Editing a nanobody against an HTH hxlR-type domain-containing protein

The target is an HTH hxlR-type domain-containing protein: MKKNNEIEANVFIKVCPSRDVISRLSGKWTILILALLKDSPKRFNQIKKEIEGISQKVLTENLRSLERDGLVSRKVYTQSTLRVEYNTTSESKELLKIIKQLTNWSEQNWLKLKRNNELHDANNSRSL

The starting binder is this nanobody, numbered sequentially along its chain: QLQLVESGGGLVQPGGSLRLSCEASGFTVDGYIIAWYRQAPGKQRELVAFIMYDGFTWYADSVKGRFTISRDNAKNTVYLQMNSLRPEDTAIYYCAKVDDDYDDESYDYWGKGTPVTVSS

Backbone model:
Amino acid sequence: MKKNNEIEANVFIKVCPSRDVISRLSGKWTILILALLKDSPKRFNQIKKEIEGISQKVLTENLRSLERDGLVSRKVYTQSTLRVEYNTTSESKELLKIIKQLTNWSEQNWLKLKRNNELHDANNSRSL
Amino acid sequence: QLQLVESGGGLVQPGGSLRLSCEASGFTVDGYIIAWYRQAPGKQRELVAFIMYDGFTWYADSVKGRFTISRDNAKNTVYLQMNSLRPEDTAIYYCAKVDDDYDDESYDYWGKGTPVTVSS
């Protein structure tokens, strides 16, 4: 009875919409854009400059997807100079905490991971 | 060398149409906010419409529904299609490359303008 009237979210089921959400949000550019905007609203070219290596096309596509998901909003200011800013929404607040933890862990642990990689690679090549 | 060259202005009767063109050189129009402003005699310059990198468009309330901004990246040109023109649309129309990094209009680049007169 319960199966006919309920949709249970399960990220491990191919057709589940929650799997698409995790896929969109786990991209490196999506994570970096949200991490950057968490601290302050920013203009498109500011985001592009501060996220080194992102192309205009990729930034445009990611911002469009984030706007469509309601996680980022665009605000237009016309009274003084024309200005367009992107900001996170209230709907993203819990997600932004998770992203901050992920970026913090990455910054704190990258050297440890590098050492582990070197040890692994050295062990695999010791047959000589 | 940066350039913005507006064209397509002229004299038109009320209810008529004009298509303004803003051809850019020295930069690509899809990399910036490209805006149309207008300034009537004795009035402050006002924002009319703009188009962003992702194709997002914005219109002032006074022109919404009558004007359409568009971009042709192959021609590096932005257009303003002006329909149902009214005498109050009479102004010099300017195309501008808006510098998204600064709050200061002194960093924006402006064309020389194209005059539009709507008069019977």

Every structure and binding outcome here is a computed prediction, not a measurement.

Step 1. F56R replaces the binder's Phe56, in CDR2, which rests against target Arg74 and Val76. Is this variant predicted to bind worse than the starting design? Result: Yes, it is worse. Arg56 forms a salt bridge with target Glu67 but sits near the positive Arg64 and Arg74, and binder Asp54 switches its salt bridge from Arg74 to Arg64. In this setting, repulsion and lost packing may outweigh the new pairing.

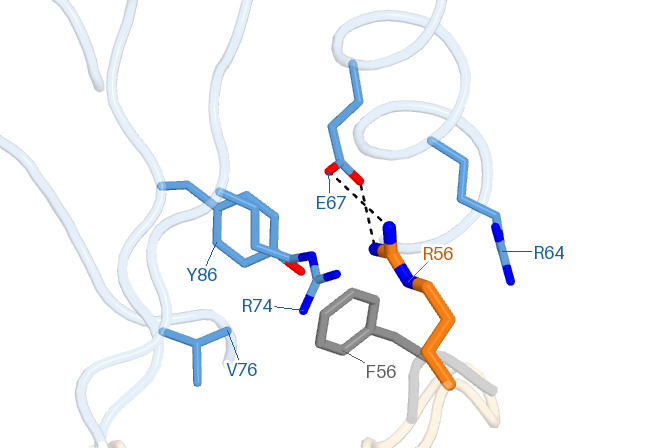
F56R is shown with the old side chain in gray, the new one in orange, and target Arg64, Glu67, Arg74, Val76 and Tyr86 in blue. Dashes in these pictures mark polar contacts in a single prediction; only those that persist from model to model count as bonds in the text.

Step 2. F56R+D101T combines that edit with one at CDR3's Asp101, which grazes target Arg43, Asn45 and Gln46. Does the pair damage the modelled interface? Result: No, it likely benefits binding, and this becomes the running best. Arg56 again pairs with target Glu67, Thr101 makes only faint contacts, and binder Asp100 gains hydrogen bonds to target Asn45 and Gln46. Only D101T separates this variant from the previous one, so it helps alongside Arg56, perhaps by letting the loop settle.

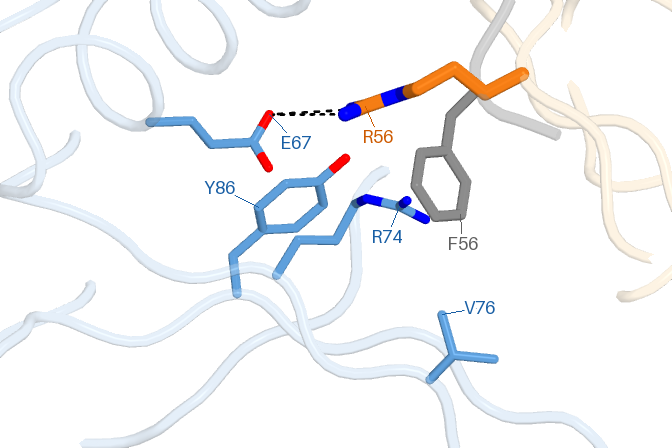
F56R is shown near target Glu67, Arg74 and Val76.

Step 3. Y102D changes CDR3's Tyr102, which leans on target Lys49 and makes a backbone hydrogen bond to Arg43. Is the edit neutral for predicted binding? Result: No, it is detrimental. Asp102 gains a salt bridge with target Arg43 but gives up the Lys49 contact. A larger, uncharged side chain may suit this already acidic loop better.

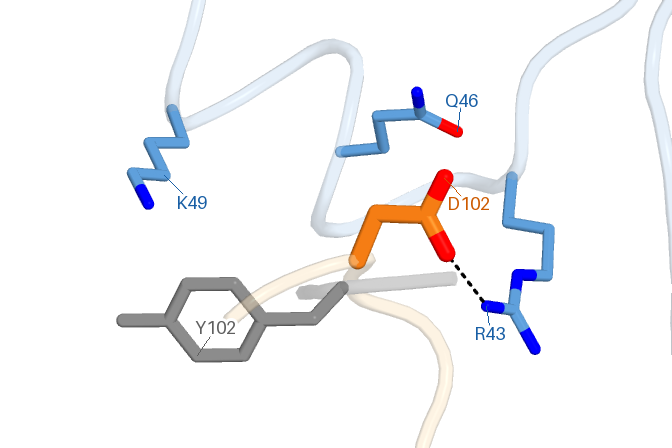
Y102D is shown near target Arg43, Gln46 and Lys49.

Step 4. G31H+W58L alters CDR1's Gly31, whose backbone bonds to target Asn45, and CDR2's Trp58, which lies against target Thr78. Which tag fits the prediction: better, worse or tie? Result: Worse. His31 keeps the backbone bond and reaches target Gln56, while Leu58 loses Thr78 and only brushes Val76. Because the edits come together, neither can be blamed alone.

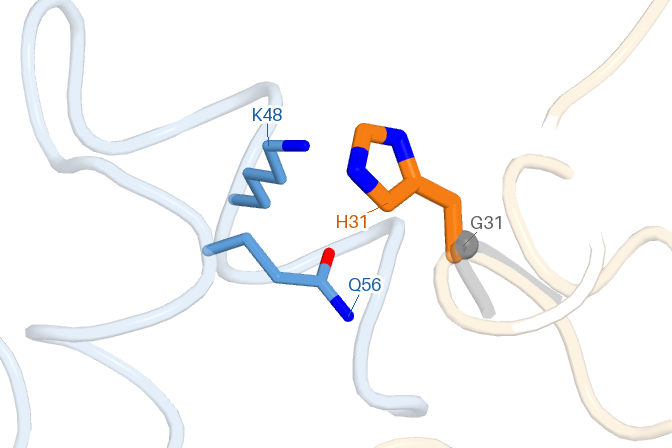
G31H is shown near target Lys48 and Gln56.

Step 5. M52D replaces CDR2's Met52, which touches target Val84. Is this variant expected to bind worse than the running best? Result: No, it is better, and the edit is kept. Asp52 forms a salt bridge with target Arg74, and binder Asp103 picks up contacts with target Arg43 and Gln46. A short polar side chain probably suits the charged Arg74 better than methionine does.

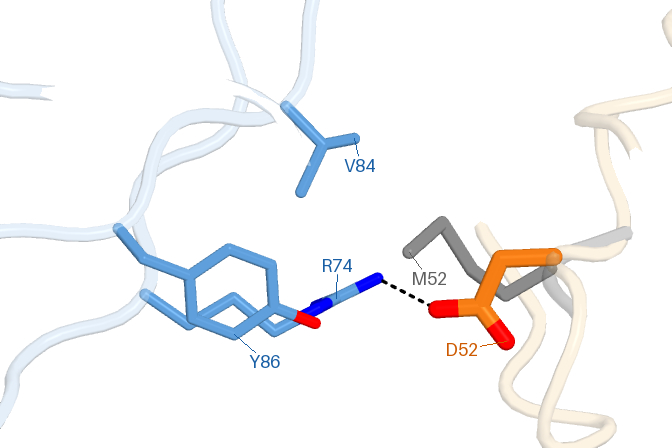
M52D is shown near target Arg74, Val84 and Tyr86.

Step 6. F50V shrinks CDR2's Phe50, which covers target Val76, Leu82 and Val84. Does it damage the modelled interface? Result: Yes, predicted binding suffers greatly. Val50 reaches only Leu82, and binder Asp100 loses its hydrogen bond to the backbone of target Phe44. Valine seems too small to cover this hydrophobic patch.

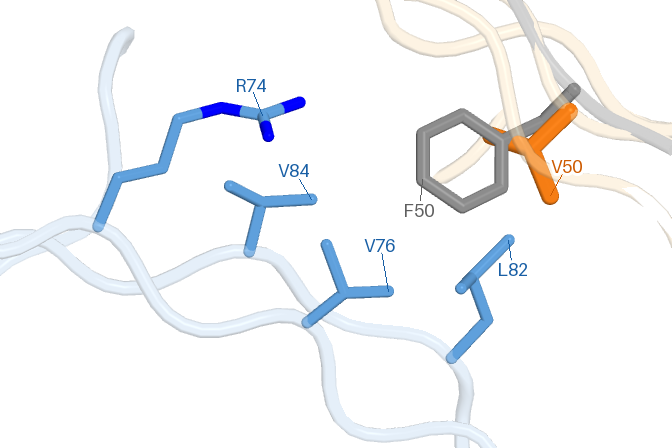
F50V is shown near target Val76, Leu82 and Val84.

Step 7. R56F reverts the binder's Arg56, which pairs with target Glu67 and lies against the like-charged Arg74. Is the reversal neutral for predicted binding? Result: No, it is detrimental, so Arg56 stays. Phe56 touches Arg74 but cannot form the salt bridge. Arginine's value apparently depends on its surroundings, which now include binder Thr101 and Asp52; the latter may offset the charge of target Arg74.

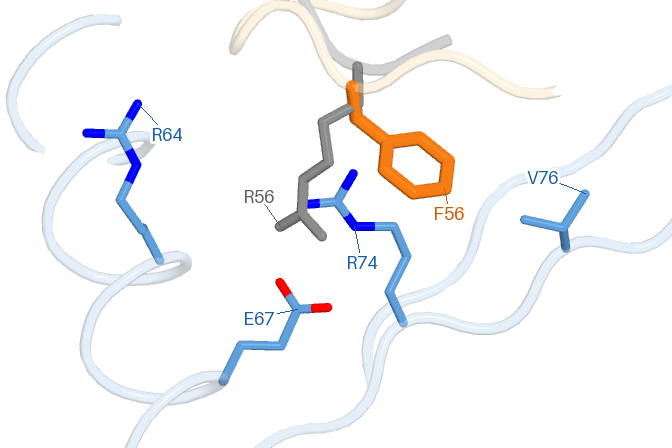
R56F is shown near target Arg64, Glu67 and Arg74.

Step 8. V98A trims CDR3's Val98, which only skims target Leu82. Is the prediction better, worse or a tie? Result: Worse. Ala98 settles against Leu82, but binder Asp100 and Tyr102 lose hydrogen bonds to target Arg43, Phe44 and Gln46. Valine may help hold the loop in shape.

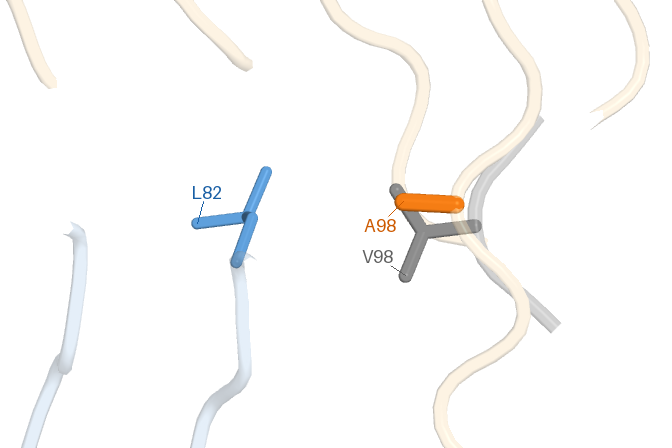
V98A is shown near target Leu82.

Step 9. Y53Q replaces CDR2's Tyr53, which sits against target Phe44. Is this variant predicted to bind worse than the running best? Result: No, it is better, and the edit is carried forward. Gln53 still touches Phe44, and binder Asp54 regains packing against target Arg64, although binder Asp100 loses its bond to the Phe44 backbone. The slimmer side chain may let CDR2 fit more closely.

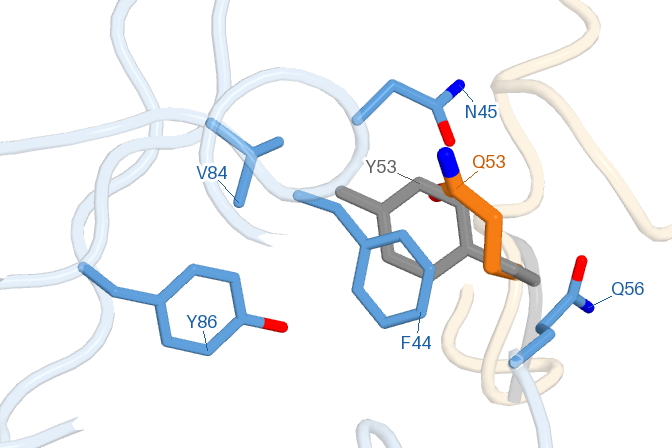
Y53Q is shown near target Phe44, Asn45 and Gln56.

Step 10. Y102L changes the binder's Tyr102, which by now only grazes target Gln46 and Lys49. Does it harm the modelled interface? Result: No, binding likely holds, and the running best is unchanged. Leu102 rests on target Arg43 and Gln46, while binder Val98 and Thr101 gain packing. The tie fits the idea that this position accepts bulky, uncharged residues.

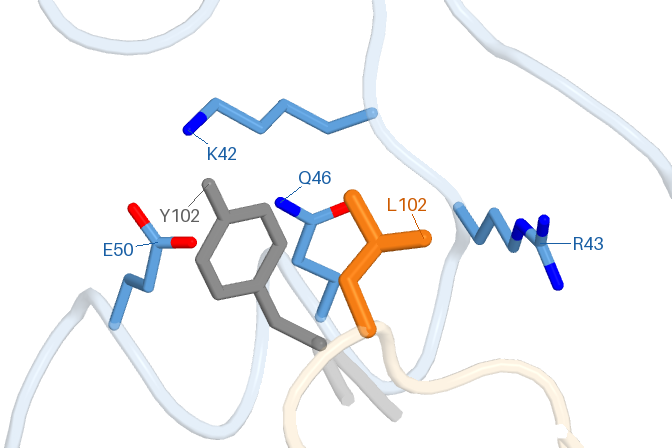
Y102L is shown near target Arg43 and Gln46.

Step 11. Y32T replaces CDR1's Tyr32, which has only a glancing contact with target Asn45. Is the edit neutral for predicted binding? Result: Yes, about neutral, and it is not kept. Thr32 is just as loosely involved, and binder Val98 gains contact with target Leu82. The aromatic ring appears to contribute little.

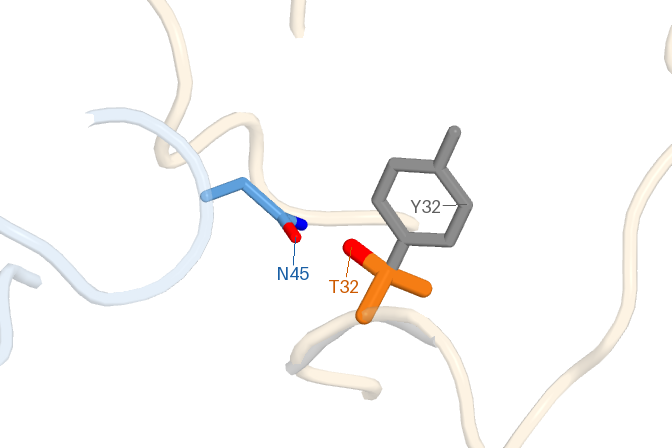
Y32T is shown near target Asn45.

Step 12. F50W+D54T alters binder Phe50, on target Val76, Leu82 and Val84, and binder Asp54, which touches target Thr60 and forms a salt bridge with Arg64. Which predicted tag applies: better, worse or tie? Result: Worse. Trp50 covers the same patch. Thr54 touches target Phe44 and Thr60 but trades the salt bridge for a backbone hydrogen bond, and binder Asp100 loses its bond to target Gln46. Either the added bulk or the lost charge could be responsible.

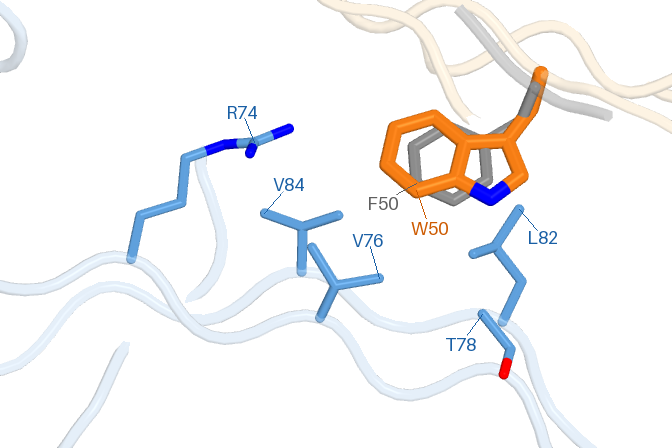
F50W is shown near target Val76, Leu82 and Val84.

Step 13. D52W replaces the binder's Asp52, the salt-bridge partner of target Arg74. Is this variant expected to bind worse than the running best? Result: Yes, far worse. Trp52 presses against target Arg74, Val76 and Val84, while binder Asp54 picks up Arg74 and leaves Thr60. The large ring probably crowds a site suited to a small polar group.

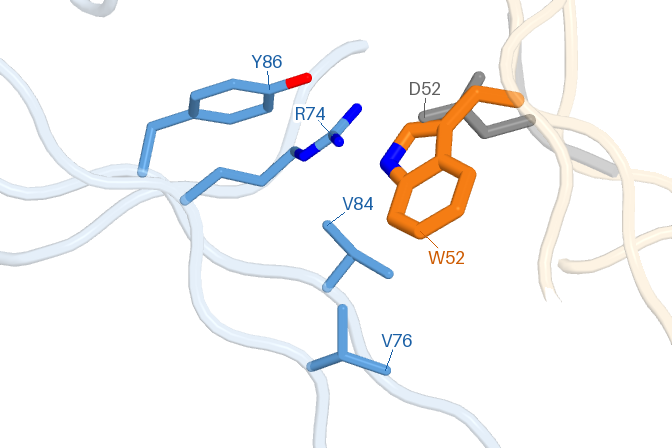
D52W is shown near target Arg74, Val76 and Val84.

Step 14. D52S puts serine in place of the same Asp52, paired with target Arg74. Does it damage the modelled interface? Result: No, binding likely holds, though Asp52 stays in the running best. Ser52 hydrogen-bonds to Arg74, which suggests that small size and polarity matter more here than a full negative charge.

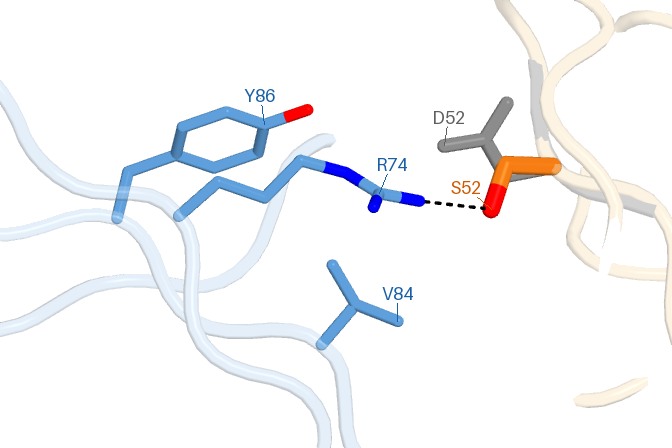
D52S is shown near target Arg74, Val84 and Tyr86.

Step 15. D30E lengthens CDR1's Asp30, whose backbone bonds to target Gln56. Is the edit neutral for predicted binding? Result: Yes, about neutral, and it is not adopted. Glu30 keeps the bond, and binder Tyr102 gains one to target Lys49. A backbone contact presumably depends little on side-chain length.

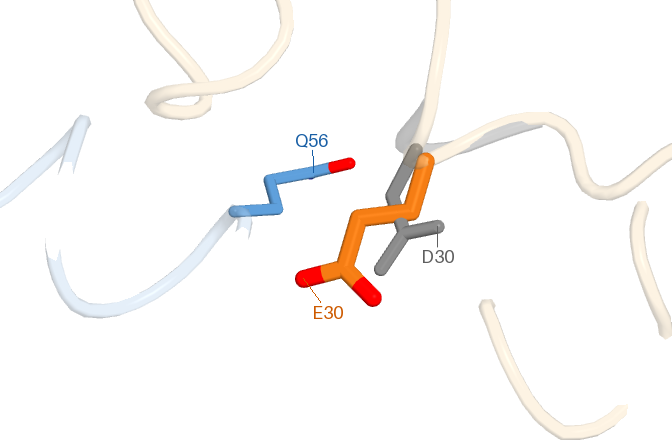
D30E is shown near target Gln56.

Step 16. W58G removes the side chain of binder Trp58, which rests on target Thr78. Is the prediction better, worse or a tie? Result: Tie, so Trp58 stays. Gly58 makes no lasting contact and binder Phe50 loses target Val84, while binder Asp103 gains a salt bridge with target Arg83. Either the tryptophan adds little or the new bridge compensates.

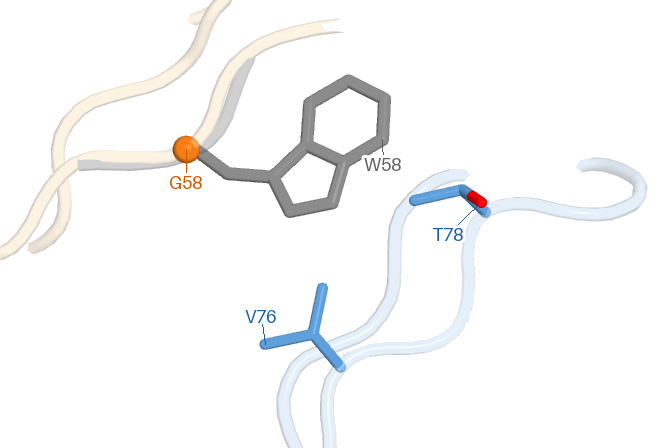
W58G is shown near target Val76 and Thr78.

The overall best design carries M52D+Y53Q+F56R+D101T. It is predicted to bind far better than the starting design, and its interface is modelled with confidence.

Its sequence is: QLQLVESGGGLVQPGGSLRLSCEASGFTVDGYIIAWYRQAPGKQRELVAFIDQDGRTWYADSVKGRFTISRDNAKNTVYLQMNSLRPEDTAIYYCAKVDDTYDDESYDYWGKGTPVTVSS

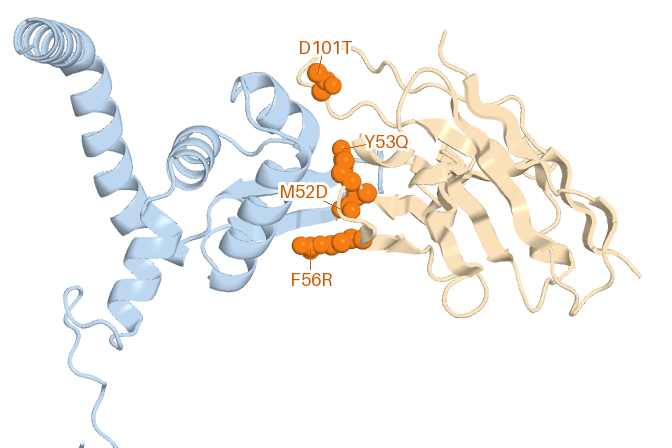
The final complex is shown with the target in pale blue, the binder in pale orange, and the side chains that differ from the start as orange spheres.

The predictions favor a binder that covers the target's hydrophobic strand patch and pairs with the charges beside it. Binder Phe50 covers target Val76, Leu82 and Val84, flanked by binder Ile33 and Leu47. Binder position 52 does best with a small polar residue, aspartate or serine, facing target Arg74, and glutamine outperforms tyrosine at 53, against target Phe44. Binder Asp54 and Arg56 pair with target Arg64 and Glu67, though Arg56 is favored only alongside other edits. In CDR3, Asp100 hydrogen-bonds to target Asn45 and Gln46, apparently supported by binder Val98 and Thr101.

Binder positions 30, 32, 58 and 102 each tolerate at least one substitution. The predictions argue most strongly against shrinking Phe50 or placing a large ring at 52, and also against trimming Val98 or putting aspartate at 102, even though it gains a salt bridge.